# A helical minibinder against a DUF1840 protein

The target is a DUF1840 domain-containing protein from Betaproteobacteria, and the sequence used here may be one domain of it.

Target sequence: MALVIFRSKAAADITMFAENARRIFEILGRPESPRGVITSEQVPDALQQLNAAVEEEKTQLNTGPAGTKNNEPSEPLQARGITFSQRAFPLIEMLRAAQKKGADVTWGT

The binder is a helical miniprotein of 71 residues.

Starting design: MSDEEREKKILSILLEMQYKLYYLLYQGKKDKDVVAIFKDNLERIAAYSDSEKVKLVKKQLEKILEKIENN

The predicted pose of the binder on its target:
Amino acid sequence: MALVIFRSKAAADITMFAENARRIFEILGRPESPRGVITSEQVPDALQQLNAAVEEEKTQLNTGPAGTKNNEPSEPLQARGITFSQRAFPLIEMLRAAQKKGADVTWGT
Amino acid sequence: MSDEEREKKILSILLEMQYKLYYLLYQGKKDKDVVAIFKDNLERIAAYSDSEKVKLVKKQLEKILEKIENN
Repeated sequence: MALVIFRSKAAADITMFAENARRIFEILGRPESPRGVITSEQVPDALQQLNAAVEEEKTQLNTGPAGTKNNEPSEPLQARGITFSQRAFPLIEMLRAAQKKGADVTWGT
Repeated sequence: MSDEEREKKILSILLEMQYKLYYLLYQGKKDKDVVAIFKDNLERIAAYSDSEKVKLVKKQLEKILEKIENN
């Protein structure tokens, strides 16, 4: 099980399973890389991209494939774990703090 | 249970705790009793694995707890 660690001078370190970080990189349009940086100049766009993905998930959960006629999932919701929005929240807060302070966000394994 | 399965389960619990602690730090209300409960849970949960990854995440969560406490 591989981990990815996000760091910024503006906020406390964040760790994710690599599989969850891969979804982040897809949203940001970045190739999966063991190391990288979102420069302070790139932070506003990255933040906007992640916020848009969070809003899209919220819309899908409210009106998505669950439908009104068959709302029984094949597994309990608790077994599914936490949502992408919940997993992304710490990184979104790190990016907000980085934006305010003009800091970079880096990651590594 | 294998050591690898135990490590994954412990890391999953700790990373869920990371979300909750980040929420408390940036959007929640700080409460010293809540901080004490998380500190205790962190020690108990992390003790189930000796892995370097668990030790790393434990230290990261301790830093977040310290920031919540000092805010």

The target's site includes strand residues L3, I5 and I14 through F17, a helix bearing Q86, F89, P90 and E93, and loop residues such as M1, A12, D13 and I82. The binder meets it with helices 1 and 3. Every structure and outcome here is a computed prediction, not a laboratory measurement.

## Helix 3 and the target's strands

V57K likely disfavors complex formation, and the predicted penalty is large. Binder V57 rests against target T15, whereas the lysine candidate has no reliable pose. A long, charged side chain may be hard to accommodate where a compact nonpolar one sits, though there are no new contacts to confirm this.

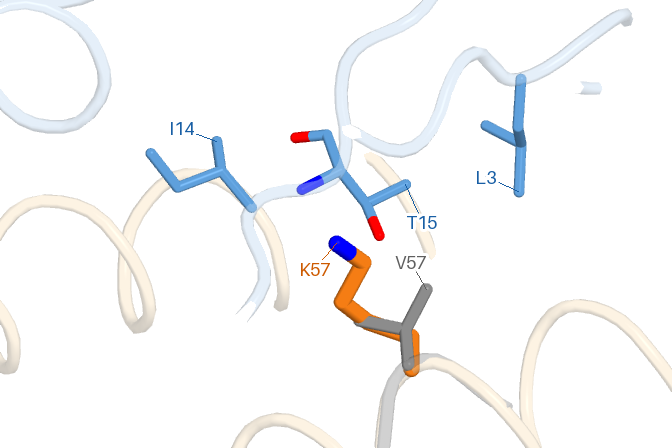
V57K is laid onto the earlier design's pose near target L3, I14 and T15, with the old side chain gray, the new one orange and target residues blue. In every panel, a dashed line is a polar contact in that particular model; the text goes by what most predictions agree on, which may be fewer bonds.

In terms of predicted binding, L56F makes the binder inferior to the best design so far, still the starting design. Binder L56 only grazes target I5, and phenylalanine makes fuller contact. On helix 1, binder Y22 leaves target E93 and hydrogen-bonds to the D13 backbone, while binder Y26 reaches target F89. The ring may shift the binder's seating, but the contacts do not clearly explain the loss.

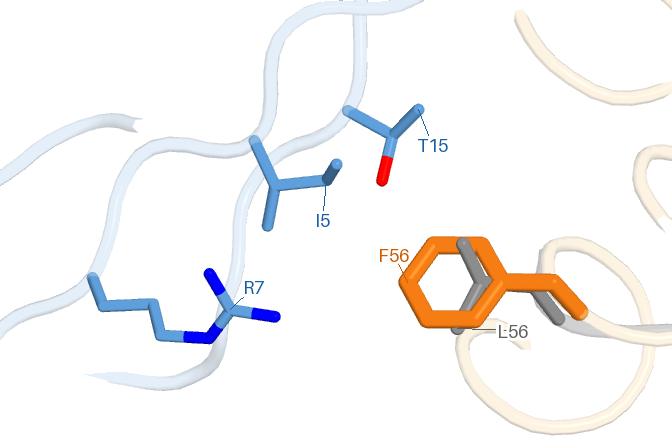
L56F is shown with target I5, R7 and T15.

S12K+K53R appears to impair modelled binding. Binder position 12 still touches target F17, and arginine at 53 keeps the lysine's hydrogen bond to the target M1 backbone and its contact with L3. Binder Y22 again loses target E93 as Y26 gains F89. With the local contacts preserved, the cause is unclear.

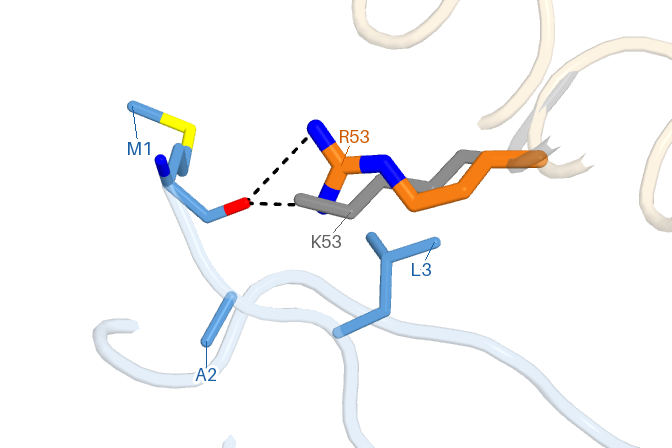
K53R is shown with target M1, A2 and L3.

## Helix 1 and its neighbors across the site

E16D+V57A is predicted to disfavor complex formation strongly. The shorter aspartate still reaches target I82, but alanine at 57 has no lasting hold on target T15. Binder Y19 also loses target F89, and the same shift of Y22 and Y26 recurs. Removing valine's methyl groups plausibly leaves a gap over the strand, although the pairing prevents assigning blame.

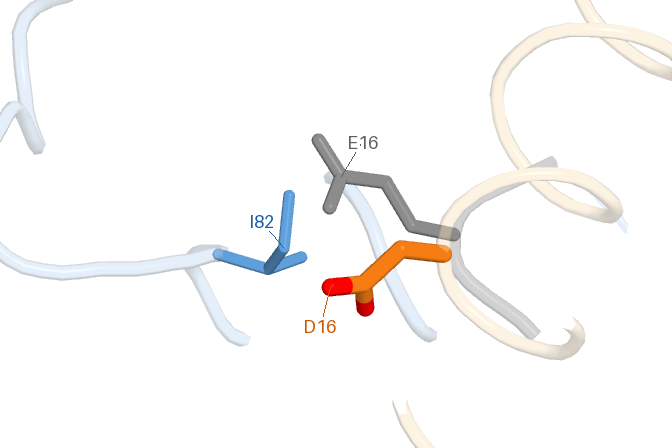
E16D is shown with target I82.

K8S+Y19H is expected to leave the binder far inferior to the best design so far. Binder K8 lies against target M1, while serine only brushes M1 and F17. Histidine at 19 trades the tyrosine's contacts with target Q86 and F89 for R87 and P90. Binder Y22 loses target A12 and E93, though Y26 gains F89. Both new side chains are smaller and offer less nonpolar surface, which may account for the result.

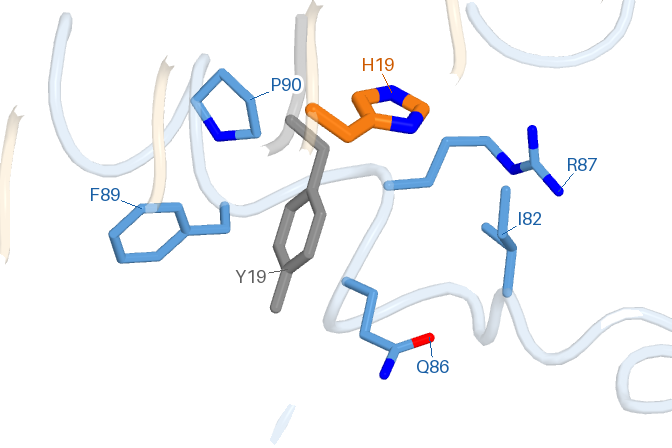
Y19H is shown with target I82, Q86, R87, F89 and P90.

Y26W+K67G appears to impair predicted binding severely. Binder Y26 contacts target E93, whereas tryptophan settles against F89. Glycine at 67 gives up the lysine's contact with target A12, and binder Y22 also leaves A12 while gaining F89. The bulkier ring could disturb the fit, or glycine could loosen helix 3, since it tends to destabilize helices.

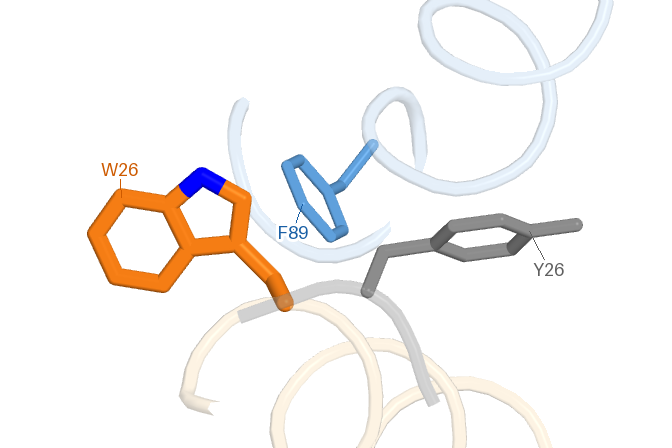
Y26W is shown with target F89, with the old binder laid onto the new pose.

L11F+L15A likely disfavors complex formation, by a wide computed margin. Binder L11 touches target F17, and L15 spans target T15, M16 and F17. With both replaced, no trustworthy pose emerges. Alanine presumably cannot cover that stretch of strand, and a larger neighbor evidently does not compensate, though neither replacement is tested alone.

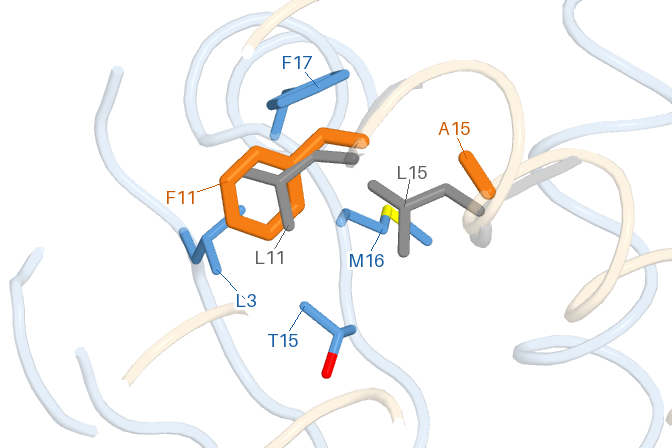
L11F+L15A is laid onto the earlier design's pose near target L3, T15, M16 and F17.

For binding the target, Y22S is predicted to make the binder superior to the best design so far. Binder Y22 hydrogen-bonds to the target A12 backbone and contacts A12, I14, P90 and E93. Serine gives up most of this and sits against target F89 and P90, while binder Y26 gains F89. One inference is that tyrosine crowds the space between the target's strand and helix, and a small residue lets helix 1 seat more comfortably. A well-connected side chain is not necessarily a helpful one. Y22S is carried forward.

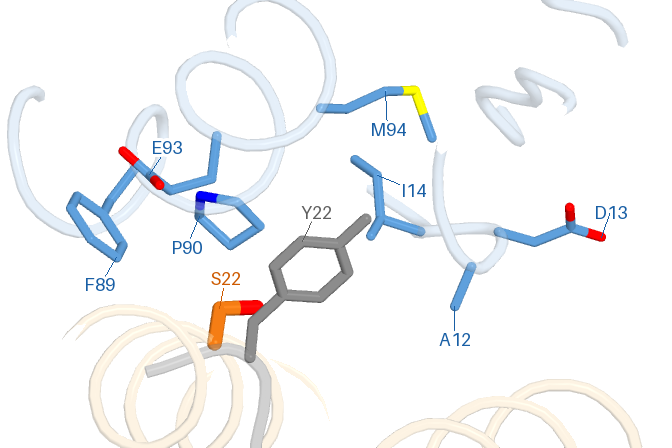
Y22S is shown with target A12, D13, I14, F89, P90, E93 and M94.

## The ends and flanks of the interface

K8Y+K67I appears to improve modelled binding. Tyrosine at 8 keeps the lysine's contact with target M1 and adds F17, while isoleucine at 67 only skims target A12, which lysine contacts more fully. An aromatic ring suits exposed methionine and phenylalanine side chains, making K8Y the more plausible contributor, but it is not isolated. Both replacements join Y22S in the best design so far.

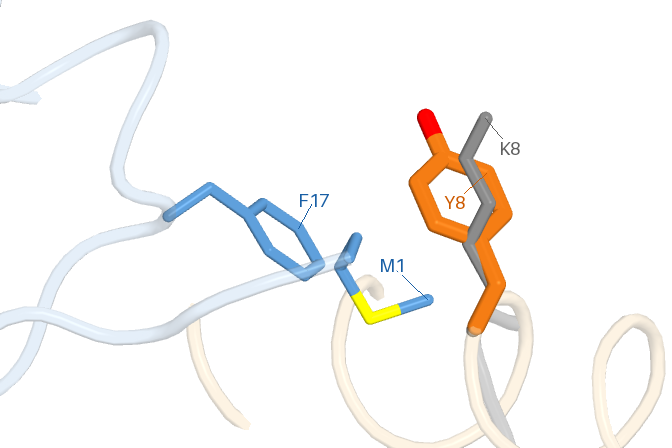
K8Y is shown with target M1 and F17.

V57M+I64L is expected to leave complex formation essentially unaffected. Methionine keeps valine's contact with target T15, and leucine at 64 loses the isoleucine's faint touch on target A12 and D13. Binder Q18 gains target P90 as binder S12 loses F17. Position 57 seems able to take a longer side chain that is flexible and nonpolar. The pair is not kept.

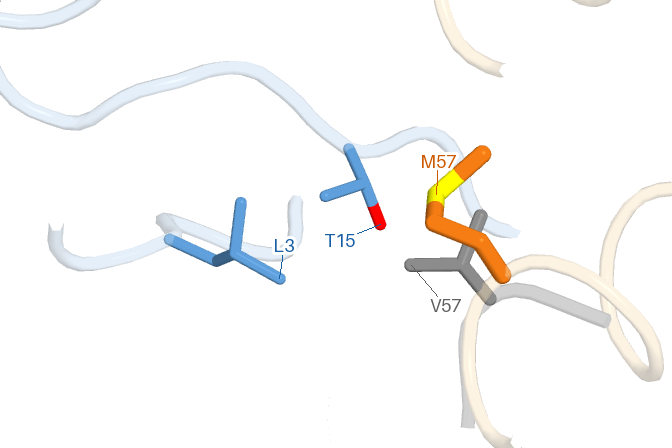
V57M is shown with target L3 and T15.

In predicted binding, E16R+L56V puts the binder on par with the best design so far. Arginine contacts target I82 just as glutamate does, suggesting that the side chain's carbon stem matters more here than its charge. Binder L56, which by now rests on target I5, becomes a valine that scarcely reaches it, while binder L11 gains target L3. Neither replacement is retained.

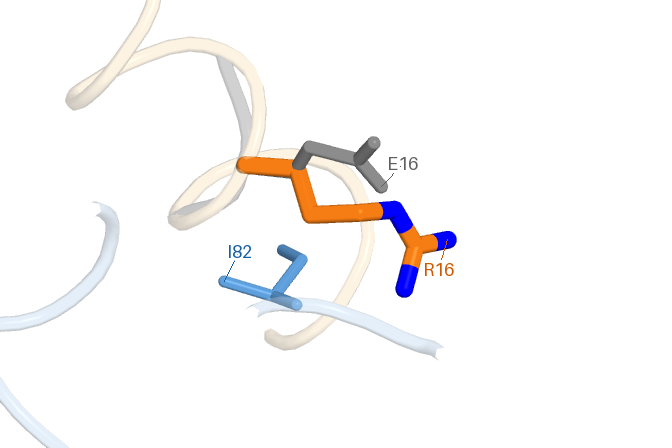
E16R is shown with target I82.

Y48L appears to have no real effect on computed binding. The position lies on binder helix 2, and neither tyrosine nor leucine makes a persistent contact with the target, which fits the neutral result. Y48 stays.

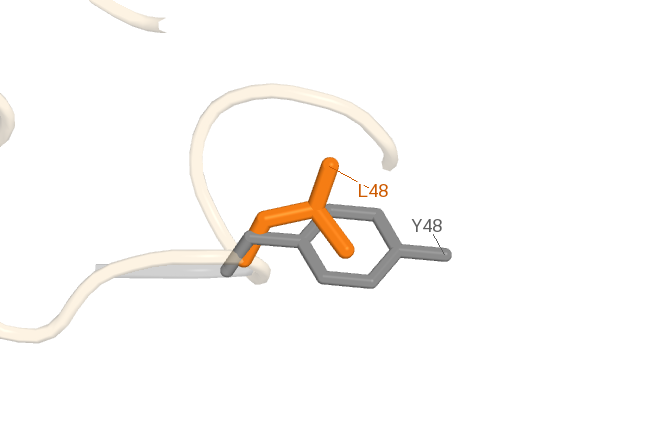
Y48L is shown with no target residue close enough to draw.

## Facing the target's helix

Y19F+Y26F likely leaves complex formation about as favorable in the prediction. Phenylalanine at 19 keeps target Q86 and F89, and phenylalanine at 26 touches target F89 as well as the tyrosine's partner, E93. Binder S12 loses target F17. The rings seem to do the work at these positions, with the hydroxyls dispensable. The best design so far keeps both tyrosines.

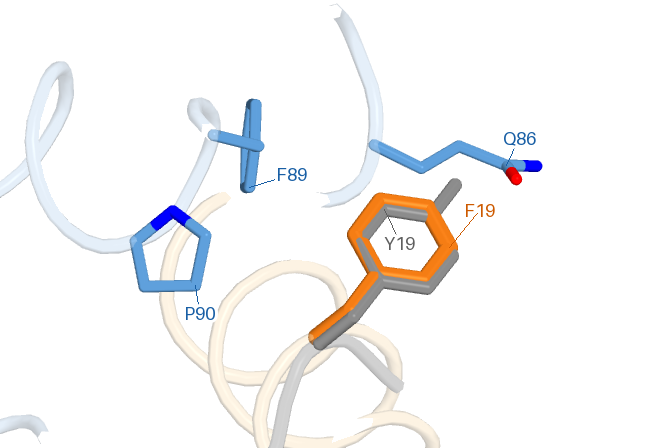
Y19F is shown with target Q86, F89 and P90.

S22E+V57I is predicted to make the binder inferior to the best design so far. Glutamate contacts target F89 and P90 as serine does. Isoleucine adds target L3 to valine's contact with T15, and binder L11 gains target M1. Lost contacts therefore do not explain the decline. A carboxylate may be unwelcome beside these nonpolar residues, or the stiff, branched isoleucine may fit less easily than methionine.

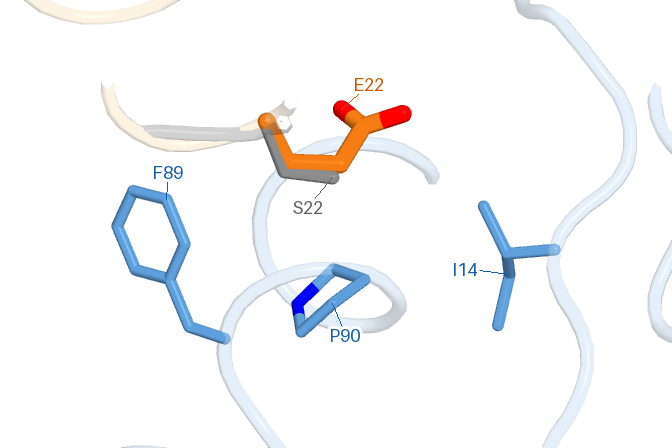
S22E is shown with target I14, F89 and P90.

L15I+Y19E appears to impair predicted binding. Isoleucine at 15 keeps only target F17, losing the leucine's reach to T15 and M16. Glutamate at 19 hydrogen-bonds to target Q86, forms a salt bridge with R87 and touches P90, but gives up the tyrosine's contact with F89. The new polar interactions, which compete with water, probably cannot repay the packing lost across the two positions.

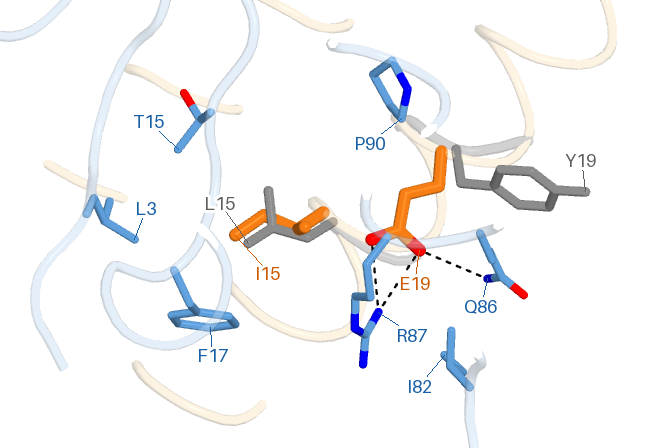
L15I+Y19E is shown with target L3, T15, F17, I82, Q86, R87 and P90.

## Around target F17 and M1

L11Y+L15F is computed to disfavor complex formation. Both rings keep the leucines' contacts and extend them, tyrosine to target M1 and L3, phenylalanine to L3. Binder Q18 gains target P90, but binder S12 loses F17 and binder K53 loses its hydrogen bond to the target M1 backbone. The added bulk may overfill this patch and displace its neighbors.

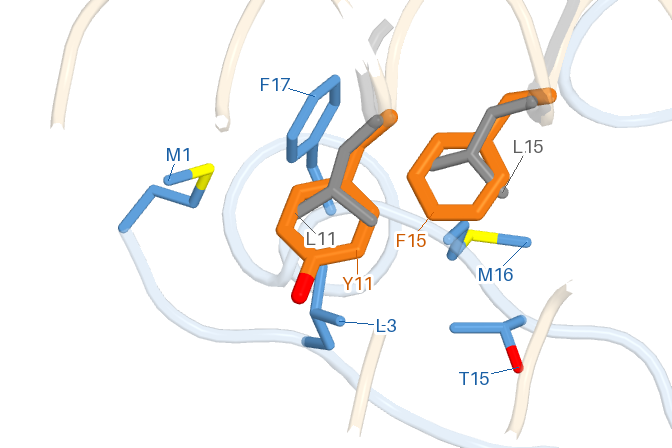
L11Y+L15F is shown with target M1, L3, T15, M16 and F17.

As for binding the target, E4L leaves the binder level with the best design so far in the prediction. Glutamate and leucine alike make only glancing contact with target M1. This position near the start of helix 1 is presumably too peripheral for added hydrophobicity to help, and E4 stays.

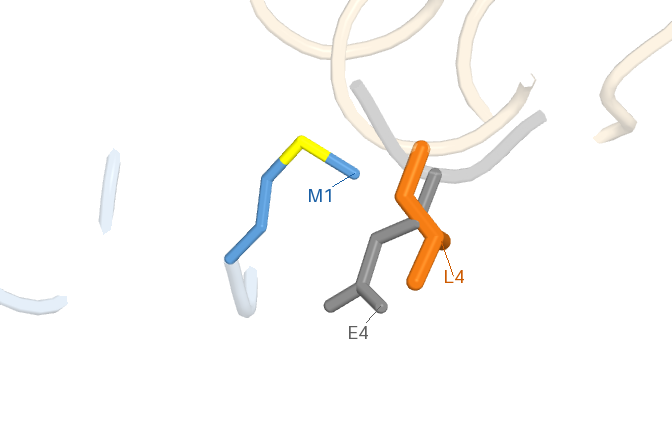
E4L is shown with target M1.

## What the predictions favor

The best design overall is K8Y+Y22S+K67I. It is predicted to bind far better than the starting design, with a confidently modelled interface.

Final design: MSDEEREYKILSILLEMQYKLSYLLYQGKKDKDVVAIFKDNLERIAAYSDSEKVKLVKKQLEKILEIIENN

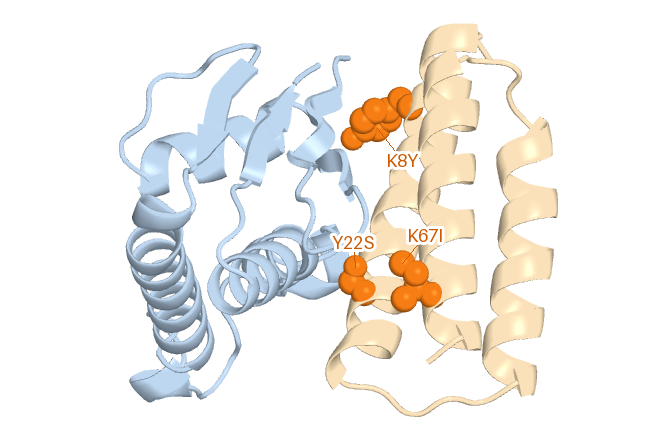
The final complex has the target in pale blue, the binder in pale orange and the side chains that differ from the start as orange spheres.

Along the target's strands, the predictions favor nonpolar side chains of moderate size: binder L11 and L15 over target F17 and its neighbors, valine or perhaps methionine at 57 over T15, and leucine rather than phenylalanine at 56 beside I5. At the edge, binder Y8 covers target M1 and F17, though its benefit is seen only together with I67. The final design also retains hydrogen bonds from binder Q18 and Q60 to target T15, both positions untested, and from K53 to the M1 backbone.

Against the target's helix, the predictions favor tyrosine or phenylalanine at binder positions 19 and 26, with a small serine at 22, the only gain traced to a single replacement. Binder Y23 and Q27 complete the contact with target F89. Positions 4 and 48 tolerate leucine, and 16 appears to accept either charge.

The clearest things to avoid are lysine at binder position 57 and tyrosine at 22. Paired replacements also caution against alanine at 57, glutamate at 22, giving up the six-membered ring at 19, and reshaping the leucines at 11 and 15. On this target, the predictions reward a comfortable fit more than additional contacts.